User: The target is a Fido domain-containing protein from an unclassified Methanoregula: MKNLTVEQVEAVHRRLIEEAHGDTRVVSEANLLQMVFRANMTENGVLRASLVFWSLCAFPAFREGNERIALAMAEQVLADNGYCITGDRSALLVLARRIREYSAEPEDIDQWMIDNTRIVFER
The starting binder is an antibody Fv: VH: EVKLVESGGGLVQPGGSLTLSCATSGFTFSLKAMYWVRQTPEKRLEWVAYIKLMTGRTYYSDAVKGRFTISRDNAKNTLFLQMSRLKSEDTAVYYCARLINFRLDYWGQGTSVTVSS VL: DVVMTQTPLSLPVSLGDQASISCRSSQSDLYSDASLFLHWYLQKPGQSPKLLIYKASDRASGVPDRFSGSGSGTDFTLKISRVEAEDLGVYFCSQGLQTPSITFGGGTKLEIK

The predicted pose of the binder on its target:
């Protein structure tokens, strides 16, 4: 399983925000480093994607686009590990709002990912 | 095929105790959050208790909080509801149900609990 | 504190009729995607409830296309285009905006005239 890097996350974020002419500023490099460290310690690809989504929503690292980067990076982690999302992505946007509003827990993201992903290649 | 089978219901006096079981098969039980839902004699459906998959964290409706305990044995694929200090208002058919994507996609057949003197 | 109001409580029909059941949520519509949490269950006589419609409009596996759901915000509708004998029973809507809380409507009994 390939390690995630802060540079990768920042590059994806810049791409997403440039299209909207938004602010690409990183406001907490510490949050990014901590998320990347925890993600790389997570061996299960589905649970790694869940942790990435949770962390970027719960501990914002960017001036704007934290929920968008959370979804994009979770999908990237899933794809890199041979998974795809099978469910409705709009549910992840609801979960992101619940995280922001302190009404979701990390396990809620885990449950959704387990129920809404499948393997698309075998090793 | 998914199967959920409740058992342990019966007649009990007010203040008594009862433990319900829900045997599961046809899915990976340890990876699913589970509910107990009850149907009153008036046919109203009410959620009772909820247990998460990983942490096993438990939640209860206000009507049963402090009296009921939901638990799971993942090795035996079995969900439990320990009920104590039962009241006449607890008379209902009790269902276990599997949570997927904010909905209860499979329900058991139910087990009847009657609390009367 | 959400209250789900179903109307009618009893719906007598002849076989082949169209049937329409309403479900209204008491919560204000602060979320444009409230339908993600709105589901319909059918409890046939002597059976447990079974998922019929989820996310307001999506049919569960094996549910015939004569069942359709619609609505948004606080007002939702279940329609049966041509009632068959197997459709008889009690229909419940539910909404669970905040896990673990699930609120069910009071039920609508679909029965033969």
Where do they meet?

Reply: On a mostly helical surface. The heavy chain (HC) faces an acidic stretch from target Glu105 to Asp115, and the light chain (LC) lies over target Ala91, Val94, Arg97 and Arg98. Numbering is sequential along each chain, and residues without HC or LC are the target's. All structures and binding effects here are computed estimates that only experiments could confirm.

User: Taking this Fv as the template, our running best, is a candidate with HC Lys52 to Asp, HC Met54 to Ile and LC Leu36 to Ile helpful or harmful?

Reply: Very harmful, by prediction, with no reliable pose. In the template, HC Lys52 forms salt bridges with Glu105 and Asp108, HC Met54 rests against Leu47, Glu107 and Asp110, and LC Leu36 against Ala91. Putting aspartate among acids plausibly causes repulsion, though the other replacements may contribute.

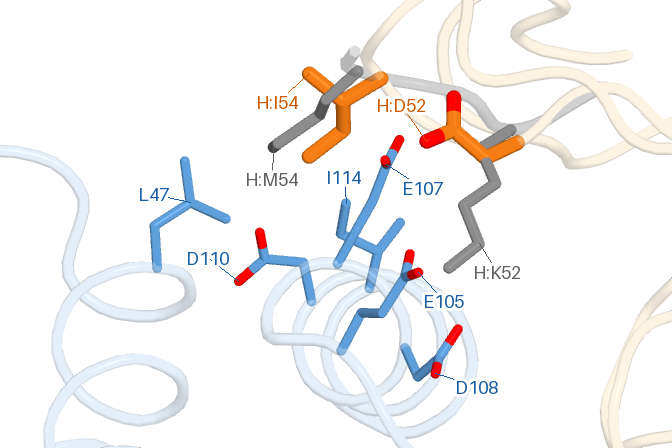
HC Met54 to Ile and Lys52 to Asp, overlaid on the template's pose near target Glu105, Glu107 and Asp108, with old side chains gray, new ones orange and target residues blue. Dashes in these pictures mark polar contacts in a single prediction; only those that persist from model to model count as bonds in the text.

User: Is the effect of HC Ile100 to Phe, LC Leu97 to Tyr and LC Gln98 to Lys positive, negative or null?

Reply: Positive in the model, so this becomes the template. LC Tyr97 keeps the backbone hydrogen bond to Arg98 and adds a hydrogen bond to Arg97. HC Phe100 still lies against Asp115, and LC Lys98 still only grazes Arg98. HC Met54 loses its hold, and HC Thr55 its backbone bond to Glu107. The tyrosine's new bond may help, but its share is not isolated.

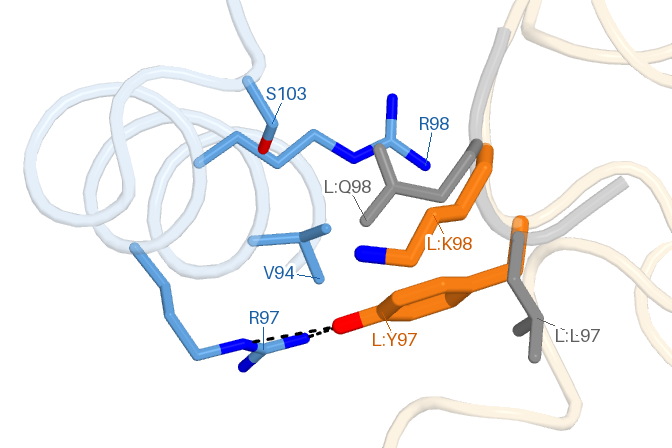
LC Leu97 to Tyr and Gln98 to Lys, with target Arg97 and Arg98.

User: Imagine the template with LC Tyr31 to Glu, LC Phe37 to Tyr and LC Lys98 to Arg. How does affinity compare?

Reply: Predicted affinity is lower. LC position 31 trades packing on Arg97 and a hydrogen bond to Glu101 for a salt bridge with Arg97. LC Tyr37 still covers Val94 and Arg98, and LC Arg98 only skims the target. These contacts single out no cause.

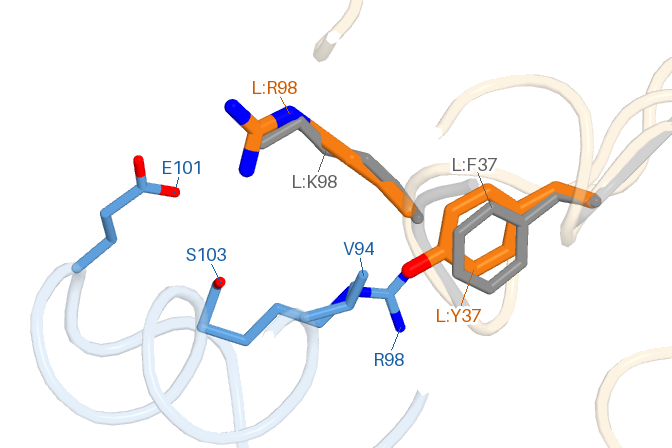
LC Phe37 to Tyr and Lys98 to Arg, with target Val94, Arg98 and Glu101.

User: Are HC Leu53 to Val, HC Leu99 to Met, LC Asp33 to Thr and LC Phe37 to Met a gain or a loss?

Reply: A large predicted loss. LC Thr33 cannot keep the aspartate's salt bridge with Arg97, and LC Met37 merely brushes Val94 and Arg98, where the ring sits snugly. HC Val53 still meets Gln111, and HC Met99 stays marginal. The weakened LC contacts are the likelier explanation.

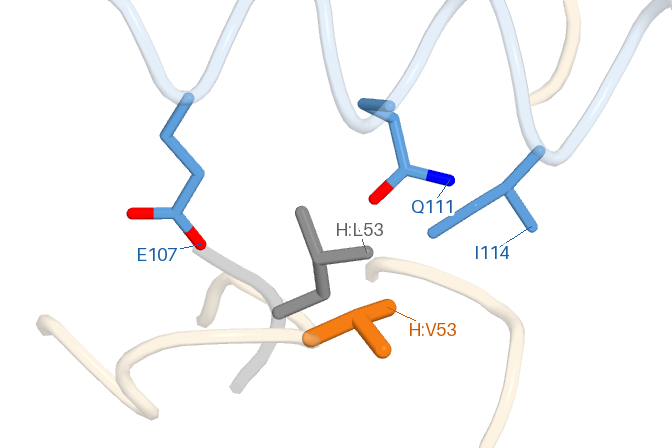
HC Leu53 to Val, with target Glu107, Gln111 and Ile114.

User: How do HC Lys52 to Arg, HC Phe102 to Val and LC Phe37 to Tyr change engagement?

Reply: They weaken computed engagement sharply, leaving no dependable pose. Arginine keeps the charge that pairs with Glu105 and Asp108 but is bulkier, while valine removes the ring lying against Leu95 and Trp112. Either could matter, as could the hydroxyl added near Val94.

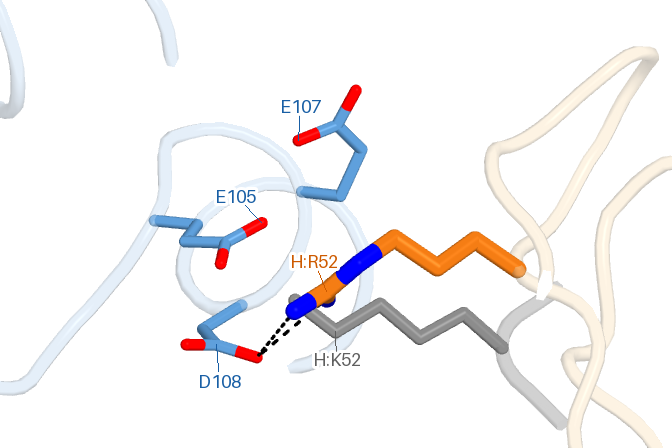
HC Lys52 to Arg, with target Glu105, Glu107 and Asp108.

User: Is HC Met54 to Arg alone harmful or helpful?

Reply: Helpful, the prediction says, and it joins the template. The methionine has no stable contact, whereas arginine forms a salt bridge with Asp110, and HC Arg57 also settles against Glu105. A long, positive side chain appears to suit this acidic edge.

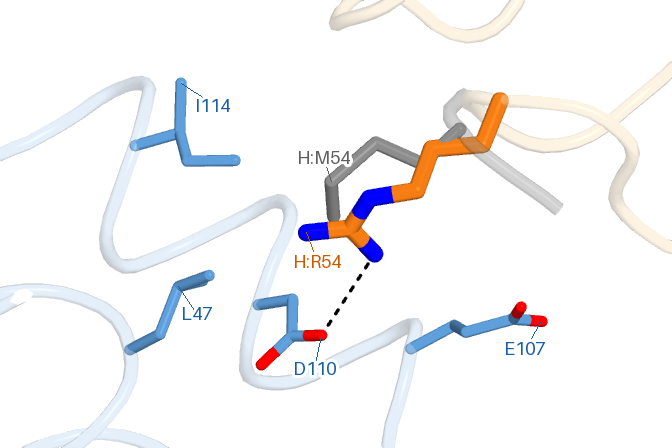
HC Met54 to Arg, with target Leu47, Glu107 and Asp110.

User: What is the effect of HC Leu31 to Asp, HC Thr58 to Ala, LC Ser32 to Glu and LC Gly96 to Ser?

Reply: Predicted to be positive, and all four carry forward. HC Asp31 retains the leucine's backbone bond to Gln111 and packing on Ile114. HC Ala58 and LC Glu32 stay out of steady contact, LC Ser96 still just brushes Arg98, and HC Arg57 loses its packing on Glu105. The contacts leave this improvement unexplained.

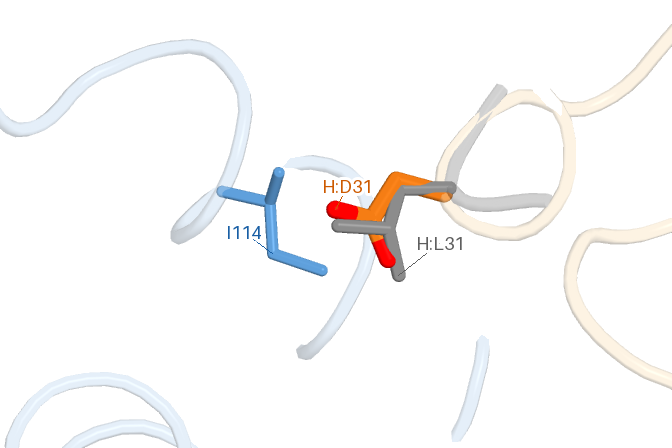
HC Leu31 to Asp, with target Ile114.

User: Suppose the template takes HC Lys52 to His, LC Tyr31 to Phe, LC Lys98 to Arg and LC Thr99 to Val. How does affinity compare?

Reply: Modelled affinity is lower. HC His52 touches Glu107 but lacks the salt bridges to Glu105 and Asp108, and LC Phe31 leaves Arg97. LC Arg98 gains a salt bridge with Glu101, and LC Val99 a backbone bond to target Arg98. Losing the lysine for a shorter, mostly neutral histidine may outweigh those gains.

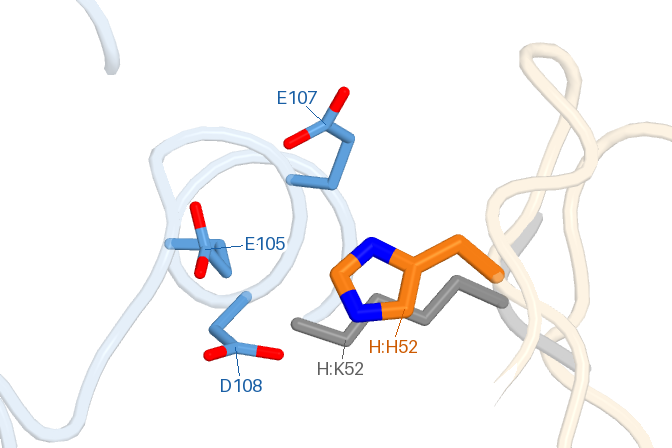
HC Lys52 to His, with target Glu105, Glu107 and Asp108.

User: Is LC Tyr31 to Asp a gain or a loss?

Reply: Neither, as computed, so the template stands. Aspartate gives up the ring's contact with Arg97, and LC Leu36 slips off Ala91. Both contacts seem dispensable here.

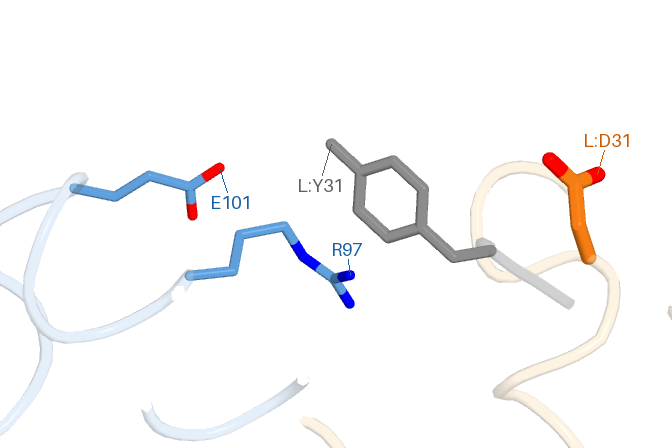
LC Tyr31 to Asp, with target Arg97 and Glu101.

User: How does HC Asn101 to Gly change engagement?

Reply: It greatly weakens predicted engagement. The asparagine's hydrogen bond to Asn116 gives way to a backbone bond with Asp115. That polar side chain probably anchors the HC CDR3 loop, and glycine may also make the loop too flexible.

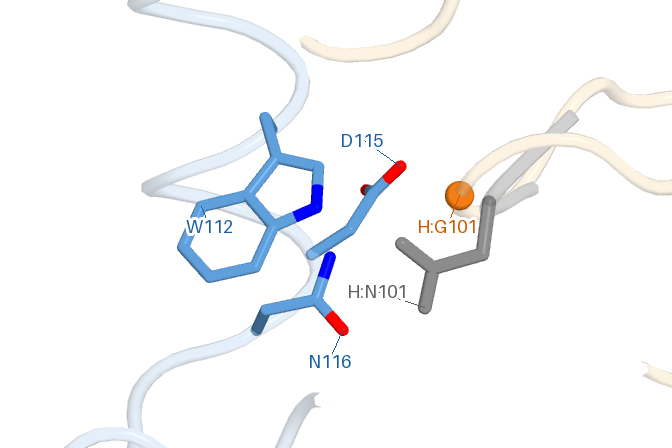
HC Asn101 to Gly, with target Trp112, Asp115 and Asn116.

User: Is LC Thr99 to Leu helpful or harmful?

Reply: Roughly neutral in the model, and not carried forward. Threonine hardly reaches Arg98, and leucine makes no lasting contact, suggesting a peripheral position. New contacts from HC Asn101 to Asp115 and LC Leu36 to Ser90 bring no clear benefit.

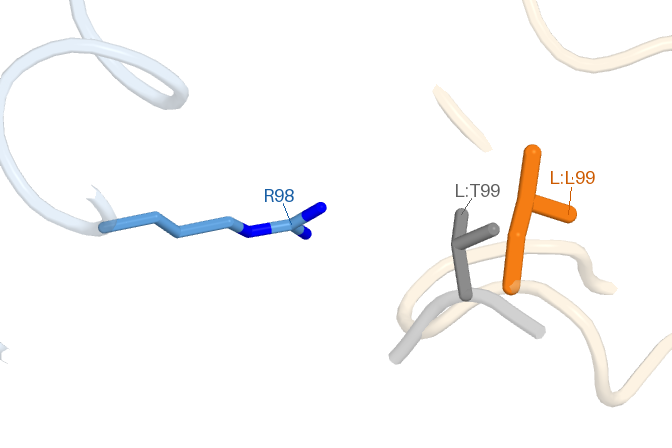
LC Thr99 to Leu, with target Arg98.

User: Is the effect of HC Asp31 to Gly, HC Lys52 to Asp, LC Leu36 to Ile and LC Tyr97 to Asn positive, negative or null?

Reply: Strongly negative by prediction, with the pose unresolved. The charge facing Glu105 and Asp108 is again reversed, and the tyrosine bonded to Arg97 is gone. Packing on Ile114, Asp88 and Ala91 may suffer too. Repulsion is plausible, but both candidates with HC Asp52 also carry LC Ile36.

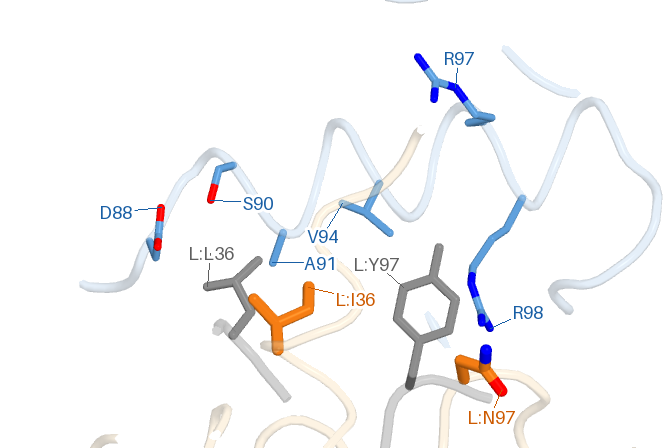
LC Leu36 to Ile and Tyr97 to Asn, with target Asp88, Ala91, Arg97 and Arg98.

User: Picture HC Tyr50 to Phe, HC Leu53 to Ala, HC Tyr59 to Pro and LC Phe37 to Tyr. How does affinity compare?

Reply: Expected affinity is far lower, and no convincing pose emerges. Alanine shortens a side chain nestled against Glu107 and Gln111, while proline removes the hydrogen bond to Glu105 and may distort the backbone. HC Tyr50 only grazes Asp108 to begin with, and LC position 37 again puts a hydroxyl near Val94. The causes cannot be separated.

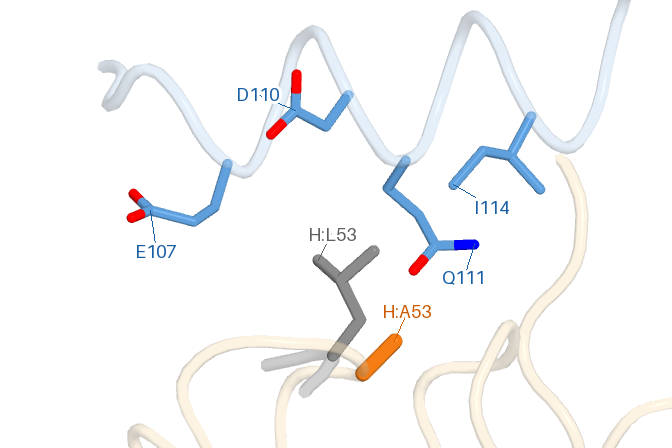
HC Leu53 to Ala, with target Glu107, Gln111 and Ile114.

User: Are HC Asp31 to Gly, HC Tyr59 to Leu, HC Phe100 to Tyr and LC Asp33 to Ala a gain or a loss?

Reply: A large computed loss. HC Gly31 lets go of Gln111 and Ile114, HC Leu59 cannot hydrogen bond to Glu105, and LC Ala33 scarcely reaches Val94. LC Tyr97 also loses its backbone bond to Arg98. HC Tyr100 stays on Asp115 and HC Phe102 gains packing, but the scattered losses apparently dominate.

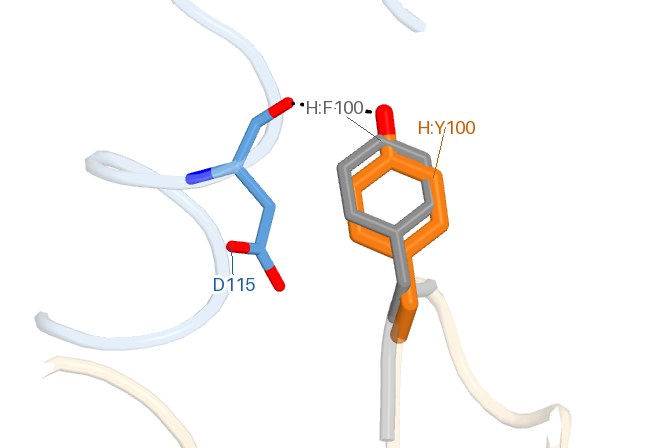
HC Phe100 to Tyr, with target Asp115.

User: How do HC Phe102 to Arg, LC Asp33 to Gln and LC Tyr97 to Gln change engagement?

Reply: Modelled engagement weakens greatly, without a trustworthy pose. A charge replaces the ring against Trp112, and glutamines replace residues touching Val94 and Arg97. Arginine may be a poor match for that hydrophobic spot, though it is not tested alone.

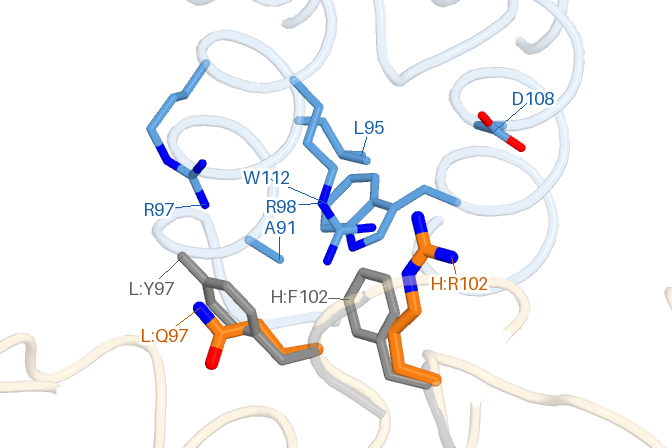
HC Phe102 to Arg and LC Tyr97 to Gln, overlaid on the template's pose near target Leu95, Arg97 and Trp112.

User: Which design is best overall?

Reply: The template carrying HC Asp31, Arg54, Ala58 and Phe100 with LC Glu32, Ser96, Tyr97 and Lys98. It is predicted to bind far better than the start, with a confidently modelled interface.
Its sequence is: VH: EVKLVESGGGLVQPGGSLTLSCATSGFTFSDKAMYWVRQTPEKRLEWVAYIKLRTGRAYYSDAVKGRFTISRDNAKNTLFLQMSRLKSEDTAVYYCARLFNFRLDYWGQGTSVTVSS VL: DVVMTQTPLSLPVSLGDQASISCRSSQSDLYEDASLFLHWYLQKPGQSPKLLIYKASDRASGVPDRFSGSGSGTDFTLKISRVEAEDLGVYFCSQSYKTPSITFGGGTKLEIK

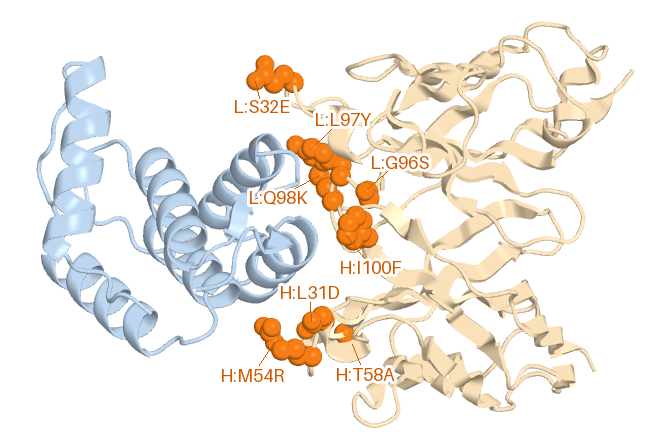
The final complex, with the target pale blue, the binder pale orange and side chains differing from the start as orange spheres.

User: What does this target want from a binder?

Reply: The predictions favor positive and hydrogen-bonding side chains along the acidic stretch. The clearest evidence, from single replacements, supports HC Arg54 at Asp110 and HC Asn101 at Asn116. HC Lys32 pairs with Asp115, HC Lys52 with Glu105 and Asp108, and HC Arg57 and Tyr59 also hold Glu105.

Combined replacements suggest, less firmly, keeping hydrophobic bulk at HC Leu53 on Gln111, HC Phe102 on Trp112 and LC Phe37 on Val94, along with LC Asp33 beside Val94 and LC Tyr97 bonded to Arg97 and Arg98. LC positions 31 and 99 appear more tolerant.

The predictions argue against glycine at HC position 101 and, with less certainty, against replacing HC Lys52, especially with an acid, or stripping the rings from HC Tyr59, HC Phe102 and LC Phe37.